Nanobody variants against the ribonuclease P protein component

The nanobody covers a surface of helix, strands and loops on the ribonuclease P protein component from Gammaproteobacteria. Phenylalanine, leucine, methionine and alanine side chains form a hydrophobic patch there, bordered by polar and positively charged residues. No binding was measured, so every structure and outcome here is a computed prediction.

Target sequence: MMGSETNSFGFSQELRLLSAKQFSFVFADANRIGNKAFTVLFRKNGQTHPRLGLAIAKKQVKLATGRNLIKRKIRESFRLNQHRLPAVDFVFMVRRDINHMDAKAIDDALAHVWRKTRKLCENY

Starting nanobody: QLQLVESGGGLVQAGGSLRLSCTASGSTYLMGWFRQGPGKEREFVAVIQVDDGGTYYVDSVKGRFTISRDNAKNTLYLQMNSLKSEDTAVYYCAAKDAYSFGKRYWGKGTRVTVSS

Predicted starting complex, target first:
């Protein structure tokens, strides 16, 4: 259960938002980053690391395979960037335009979210 | 300033239904419902993205509650079906305005009591 290294690129349970209370925390008072693919809410969490929550609605992405692909891309990108992100809780929602974006465009949209988060948190 | 006015709360038997409404006085981009049960912290229930209708629900209400919005009337709804005693709470409408800073606004709340 306990990780053996603090700088791993794993995606352990402690990096996830799992409970209604954790989602409520973000939805109650969050900053927003928007682009063609995503509406992302984030809020400082008081931990030592970021955490990721996903709120991908069937109404926005109808096919389960599409939702699973998008979830996988978000998780992978977060996992690889976790050590360069401030200690905030993220909730990712998607926009309908994501259905018309190729993999590179989605990856670029994720990179935009990470870059913007770092900038907004530095300017506070 | 954005103003939010809720209505539709009341007393209902377990298994019953209620529909909550919330009218916003200005432009919003994200609207939602939160609730606060007796002796509990305010918790998230459901949210809707105003521009394209994307929704998200806390797991405890999925399949029972439906959030929706009438854009012409700038009115948010929460259809609550199959109500349970644990749904007893004051329900608050919440919205983020459409301007660049997206400040969060809250209604005064509407009480829902579910009797068993």
């Amino acid at each position: 259960m306990m990780g053996s290294e603090t700088n791993s690129f794993g995606f352990s349970q402690e990096l996830r938002l799992l409970s209604a209370k954790q989602f409520s925390f973000v939805f109650a008072d969050a900053n927003r980053i928007g682009n063609k693919a995503f509406t992302v809410l984030f809020r400082k969490n008081g931990q030592t690391h970021p955490r990721l929550g996903l709120a991908i609605a069937k109404k926005q992405v109808k096919l389960a395979t599409g939702r699973n692909l998008i979830k996988r891309k978000i998780r992978e990108s977060f996992r690889l960037n976790q050590h360069r992100l401030p200690a905030v809780d993220f909730v990712f929602m998607v926009r309908r335009d994501i259905n018309h974006m190729d993999a590179k465009a989605i990856d670029d949209a994720l990179a935009h979210v990470w870059r913007k988060t770092r900038k907004l948190c530095e300017n506070y | 300033q954005l103003q939010l006015v809720e209505s539709g709360g009341g007393l209902v038997q377990a298994g019953g239904s209620l529909r909550l409404s919330c009218t916003a006085s200005g432009s919003t981009y994200l609207m939602g419902w939160f609730r606060q049960g007796p002796g509990k912290e305010r918790e998230f229930v459901a949210v809707i993205q105003v521009d394209d209708g994307g929704t998200y629900y806390v797991d405890s209400v999925k399949g029972r509650f439906t959030i929706s919005r009438d854009n012409a009337k700038n009115t948010l709804y929460l259809q609550m079906n199959s109500l349970k005693s644990e749904d007893t709470a004051v329900y608050y409408c919440a919205a983020k305005d459409a301007y660049s800073f997206g400040k969060r606004y809250w209604g005064k709340g509407t009480r829902v009591t579910v009797s068993s």

Residues are numbered sequentially along each chain, not by an antibody scheme. Each variant is made from the best design so far, called the parent, and compared with it. A swap is carried forward only when its variant becomes the parent.

1. Q: What does Y56H do? A: The variant is predicted to bind more weakly. Binder Tyr56 rests against target Phe23, Phe27 and Ala55, whereas the histidine variant cannot be placed reliably. A smaller, more polar ring probably covers this hydrophobic patch less well.

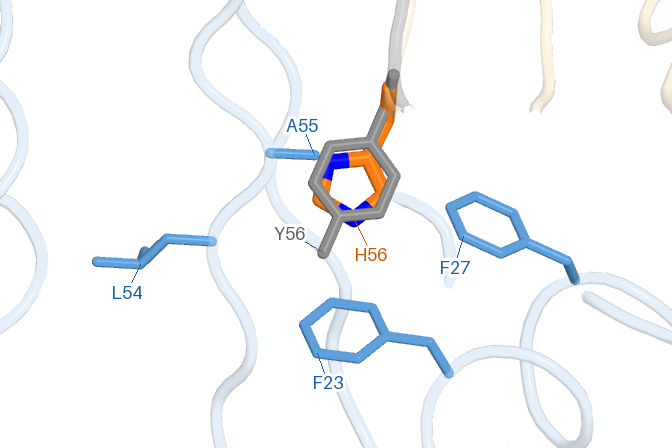
Y56H near target Phe23, Phe27, Leu54 and Ala55, with the old side chain gray, the new one orange and target residues blue. Throughout, dashed lines are the polar contacts of just the one model drawn; the discussion ignores those that don't recur across predictions.

2. Q: How does G54L fare? A: The modelled interface deteriorates. The backbone of binder Gly54 hydrogen-bonds to target Gln60, and with leucine the binding geometry becomes uncertain. The loop may need glycine's small size or its freedom to bend.

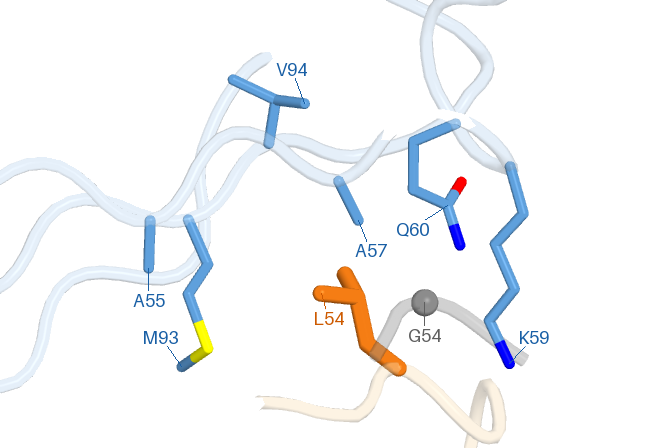
G54L near target Ala55, Ala57, Lys59 and Gln60.

3. Q: What follows from D52T? A: Weaker binding is predicted. Binder Asp52 hydrogen-bonds with target Gln60 and Arg96, but the threonine variant has no dependable placement. A branched, neutral side chain may be a poor substitute for a carboxylate beside this basic loop.

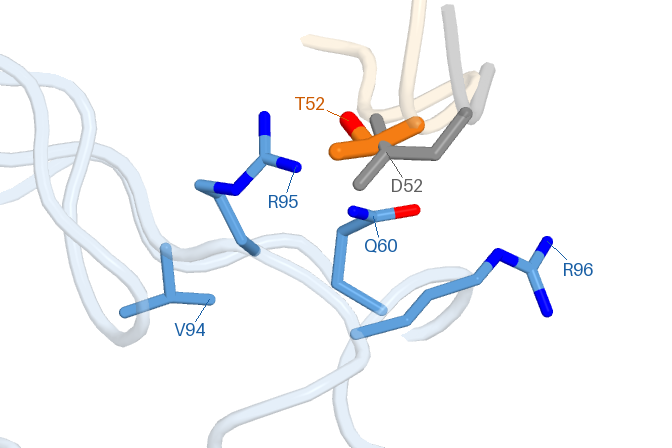
D52T laid onto the parent's pose, near target Gln60, Arg95 and Arg96.

4. Q: What is the effect of D51S? A: The nanobody is expected to bind more weakly. Binder Asp51 forms a salt bridge with target Arg95, which neutral serine cannot make. That loss is a likely cause, although the variant's own contacts are uncertain.

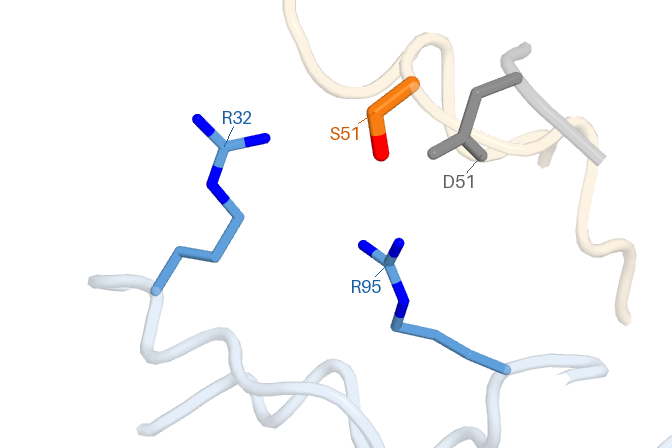
D51S near target Arg32 and Arg95.

5. Q: What happens with D52L? A: The modelled interface deteriorates, and no clear binding arrangement emerges. Leucine resembles binder Asp52 in shape but has no side-chain charge or hydrogen-bonding group to offer target Gln60 and Arg96. Shape alone seems insufficient here.

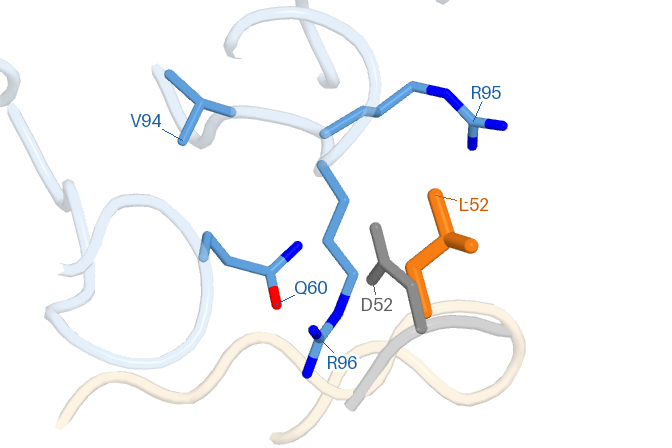
D52L laid onto the parent's pose, near target Gln60, Arg95 and Arg96.

6. Q: How does R104T compare with the parent? A: It is predicted to bind far more tightly and becomes the parent. Binder Thr104 keeps arginine's hydrogen bonds to the backbone of target Phe27 and Ala28 and also nestles against both residues. Nearby packing shifts, with binder Leu30 meeting target Phe27 as binder Phe44 and Val47 leave it. A compact, neutral side chain may fit this helix better, while sparing a basic target some repulsion.

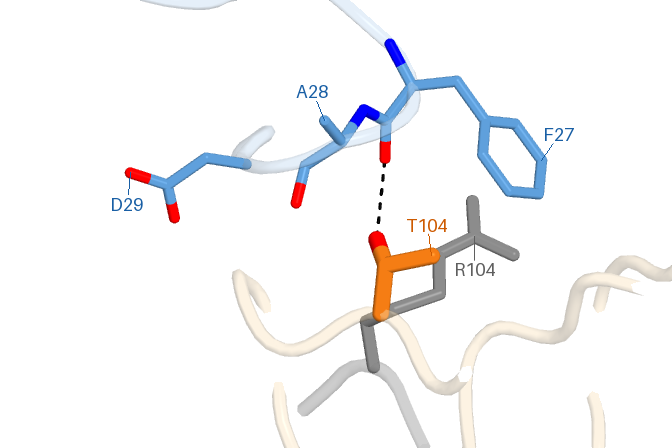
R104T near target Phe27, Ala28 and Asp29.

7. Q: What does A95R change? A: Predicted binding stays about the same, and the swap is not kept. Neither alanine nor arginine at binder position 95 makes a lasting contact with the target. Gains elsewhere, including a hydrogen bond from the backbone of binder Gly53 to target Lys59, bring no clear benefit.

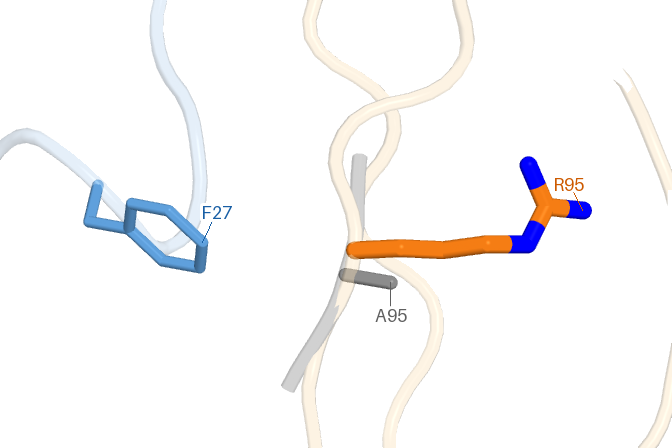
A95R with target Phe27.

8. Q: What comes of D52Y? A: The variant is predicted to bind far more weakly. In this parent, binder Asp52 hydrogen-bonds to target Gln60 and the Arg96 backbone and lies against target Arg95. With tyrosine, the complex cannot be modelled with confidence. As with threonine and leucine, the missing charge may matter, and the ring may add crowding.

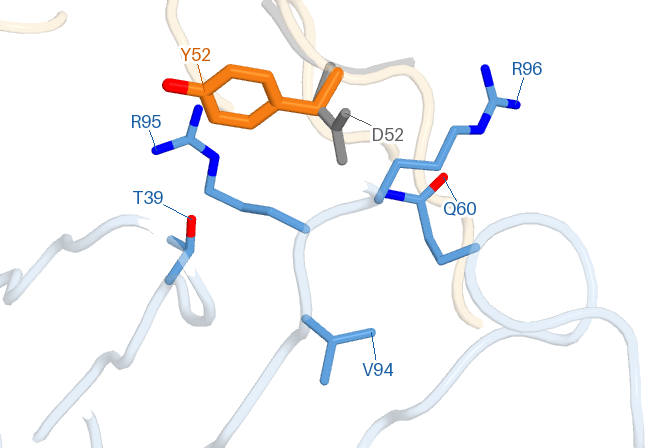
D52Y near target Thr39, Gln60, Arg95 and Arg96.

9. Q: How does F101T fare? A: The modelled interface improves, making this variant the parent. Binder Phe101 only grazes target Ala30 and Asn31, and threonine brushes these and Arg32. Binder Tyr29 also gains packing against target Leu41. These light contacts explain little, though a small polar residue may suit this edge better than an oily ring with little to cover it.

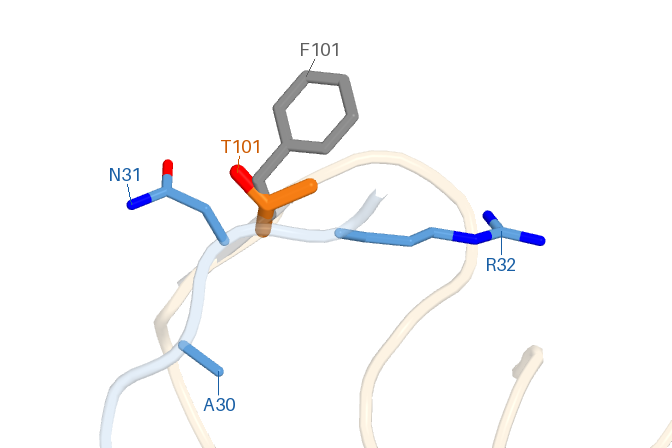
F101T near target Ala30, Asn31 and Arg32.

10. Q: What does G53W do? A: The modelled interface is about as good as before, so the parent stays. Binder Gly53 skims target Lys59, Gln60 and Arg96, and tryptophan makes only glancing contact with the latter two. The ring probably points toward solvent, where it neither helps nor obstructs.

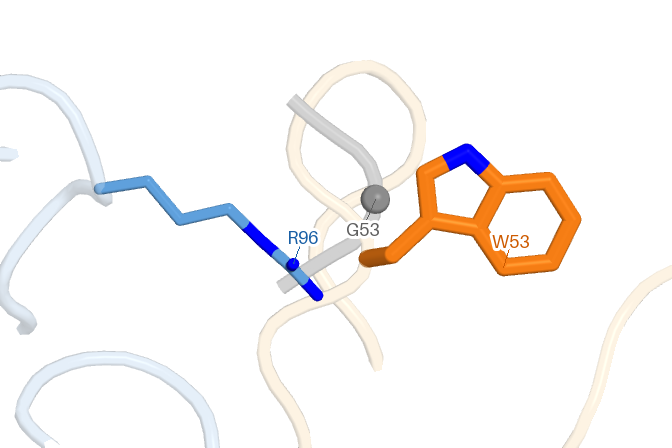
G53W near target Arg96.

11. Q: What is the result of L30F? A: Much weaker binding is predicted. Binder Leu30 sits against target Phe27 and Met93, and phenylalanine reaches Thr39 and Leu41 as well. However, binder Tyr29 loses target Leu41, binder Phe34 loses target Phe23, and binder Asp52 loses its bond to the target Arg96 backbone. Despite other added contacts, the larger ring may wedge the surfaces out of alignment.

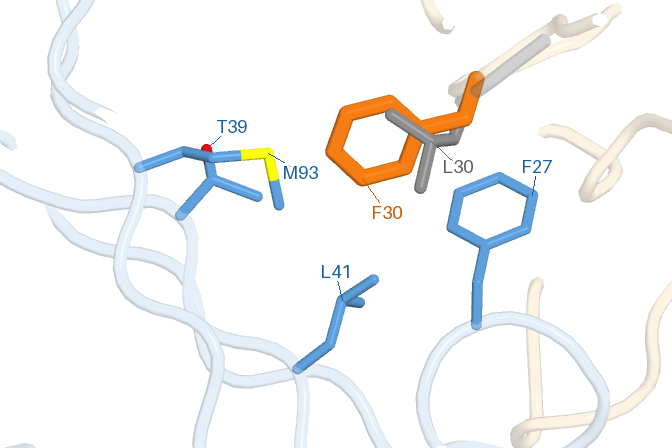
L30F near target Phe27, Thr39, Leu41 and Met93.

12. Q: What do D52S and T101D do together? A: The modelled interface deteriorates sharply. Binder Ser52 still hydrogen-bonds to target Gln60 but gives up target Arg95 and Arg96, while binder Asp101 loses threonine's light contacts. The salt bridge from binder Asp51 to target Arg95 disappears, and binder Gln49 trades its bond to target Thr39 for one to Gln60. Disruption of this polar network is a plausible cause, but the effects of the swaps cannot be separated.

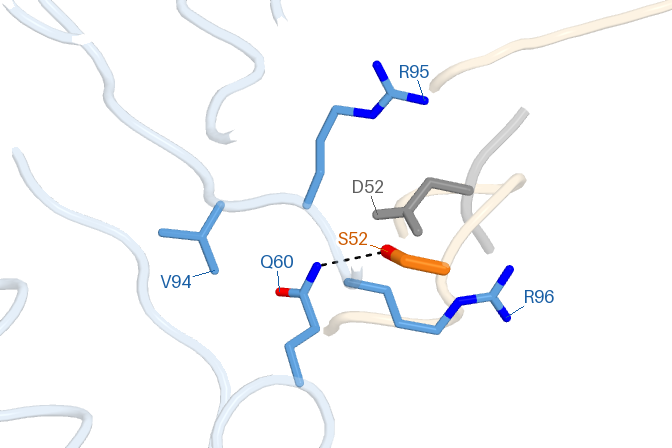
D52S near target Gln60, Val94, Arg95 and Arg96.

13. Q: How does T104N compare? A: Predicted binding is essentially unchanged, and threonine stays. Binder Asn104 preserves the hydrogen bonds to the backbone of target Phe27 and Ala28, though it packs against only Ala28. This suggests that either short, neutral, polar side chain serves here better than arginine.

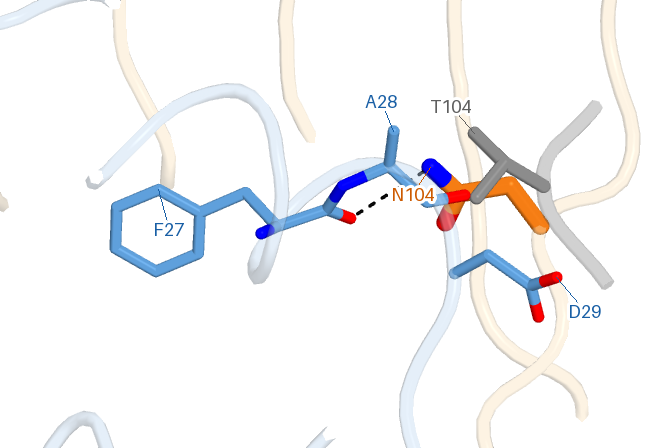
T104N near target Phe27, Ala28 and Asp29.

14. Q: What happens when D52Q is paired with Y56R? A: The variant is expected to bind far more weakly. Binder Gln52 still touches target Gln60, Arg95 and Arg96, but without aspartate's charge. Binder Tyr56 lies against target Ala55, Ala57 and Met93 and bonds to the Val94 backbone, whereas arginine turns to target Leu18 and the Leu54 backbone. Lost aromatic packing and a more positive binder could both contribute, and neither swap is tested alone.

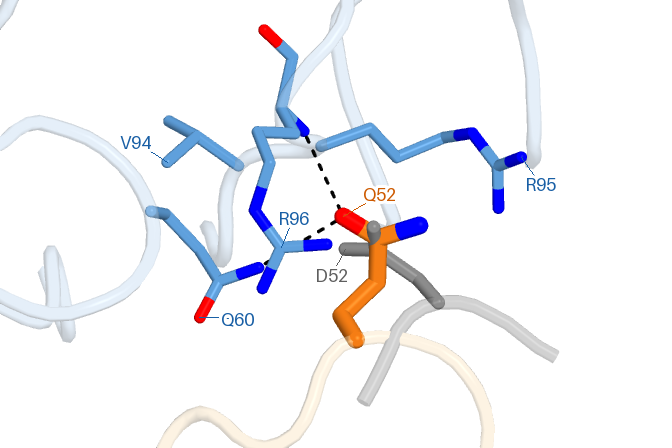
D52Q near target Gln60, Val94, Arg95 and Arg96.

15. Q: What follows from Q49W? A: The modelled interface deteriorates greatly. Binder Gln49 hydrogen-bonds to target Thr39 and the Val94 backbone while resting on target Met93. The tryptophan variant finds no convincing fit, probably because a bulky ring cannot reproduce the slim amide's bonds to these strands.

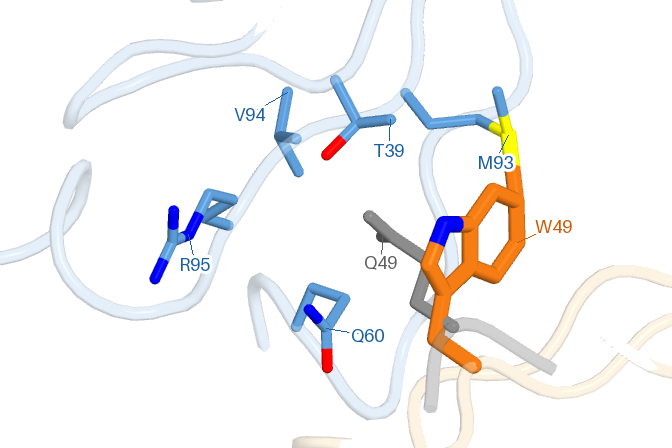
Q49W near target Thr39, Met93 and Val94.

16. Q: What is the effect of K96Q? A: Tighter binding is predicted, and the variant becomes the parent. Binder Lys96 leans on target Phe27 and bonds to its backbone, while glutamine instead hydrogen-bonds to target Arg32 and the Ala30 backbone. Binder Tyr29 also gains bonds to target Thr39 and Arg95. A neutral amide can accept a hydrogen bond from an arginine that lysine would repel, which may explain the gain.

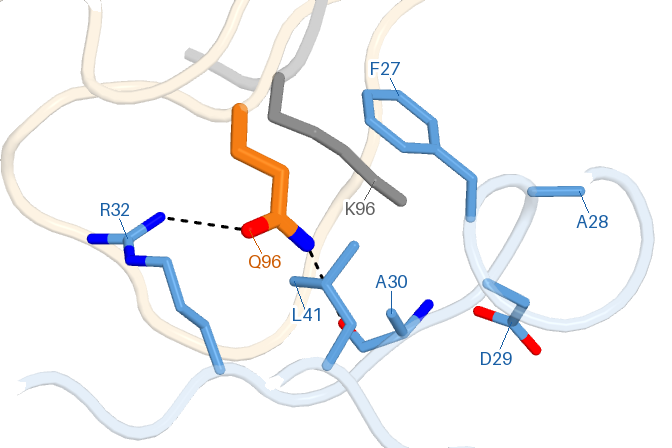
K96Q near target Phe27, Ala30 and Arg32.

17. Q: How do Y29A and G102T fare together? A: The modelled interface improves, and both swaps are kept. Binder Tyr29 contacts target Arg32, Thr39 and Arg95, whereas alanine only brushes Arg32. Binder Thr102, like the glycine it replaces, skims target Asp29, Ala30 and Asn31. The backbone of binder Asp52 gains a hydrogen bond to target Arg96, but the contacts do not clearly explain the result, and neither swap can be credited alone.

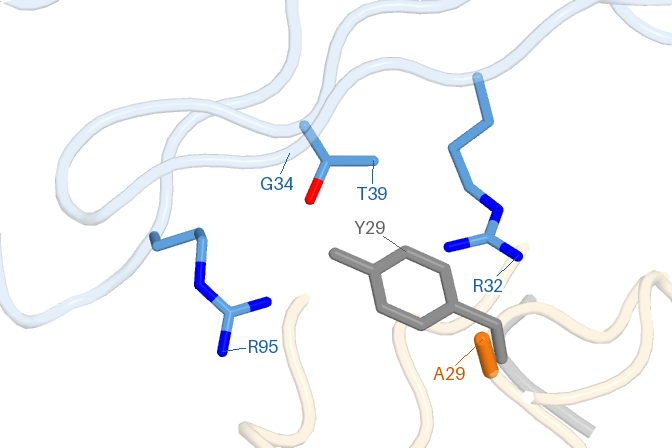
Y29A near target Arg32, Thr39 and Arg95.

The best design overall is variant 17, which carries Y29A, K96Q, F101T, G102T and R104T and is predicted to bind far more tightly than the starting nanobody.

Final nanobody: QLQLVESGGGLVQAGGSLRLSCTASGSTALMGWFRQGPGKEREFVAVIQVDDGGTYYVDSVKGRFTISRDNAKNTLYLQMNSLKSEDTAVYYCAAQDAYSTTKTYWGKGTRVTVSS

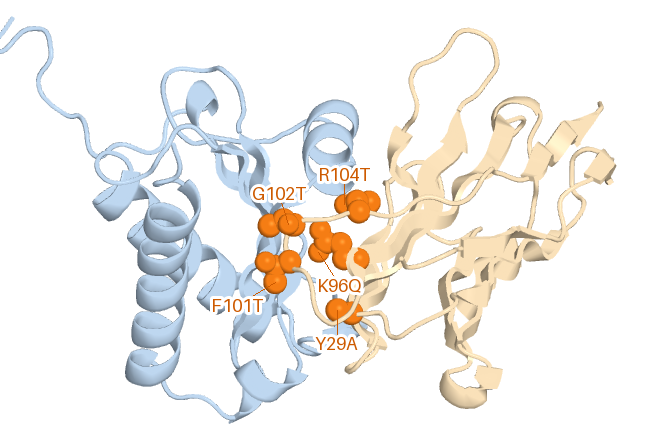
The final complex, with the target pale blue, the binder pale orange and side chains that differ from the start as orange spheres.

The predictions favor a binder that covers the target's hydrophobic patch and bonds to its basic rim. In the final model, binder Phe34, Phe44, Val47 and Tyr56 gather around target Phe27, and binder Leu30 meets target Leu41. The amide of binder Gln49 links target Thr39 and Val94. Acidic side chains serve the rim: binder Glu41 and Asp51 pair with target Lys21 and Arg95 respectively, and binder Asp52 engages target Gln60, Arg95 and Arg96.

Along the target stretch from Phe27 to Arg32, the predictions favor neutral, polar binder residues: glutamine at 96, threonine at 101, and threonine or asparagine at 104. Binder Ala29 and Thr102 are supported only as a pair, and extra bulk at 53 or 95 brings no evident gain. The models argue against placing bulkier residues at binder Leu30, Gln49 or Gly54, removing the charge of Asp51 or Asp52, or replacing Tyr56 with a more polar side chain.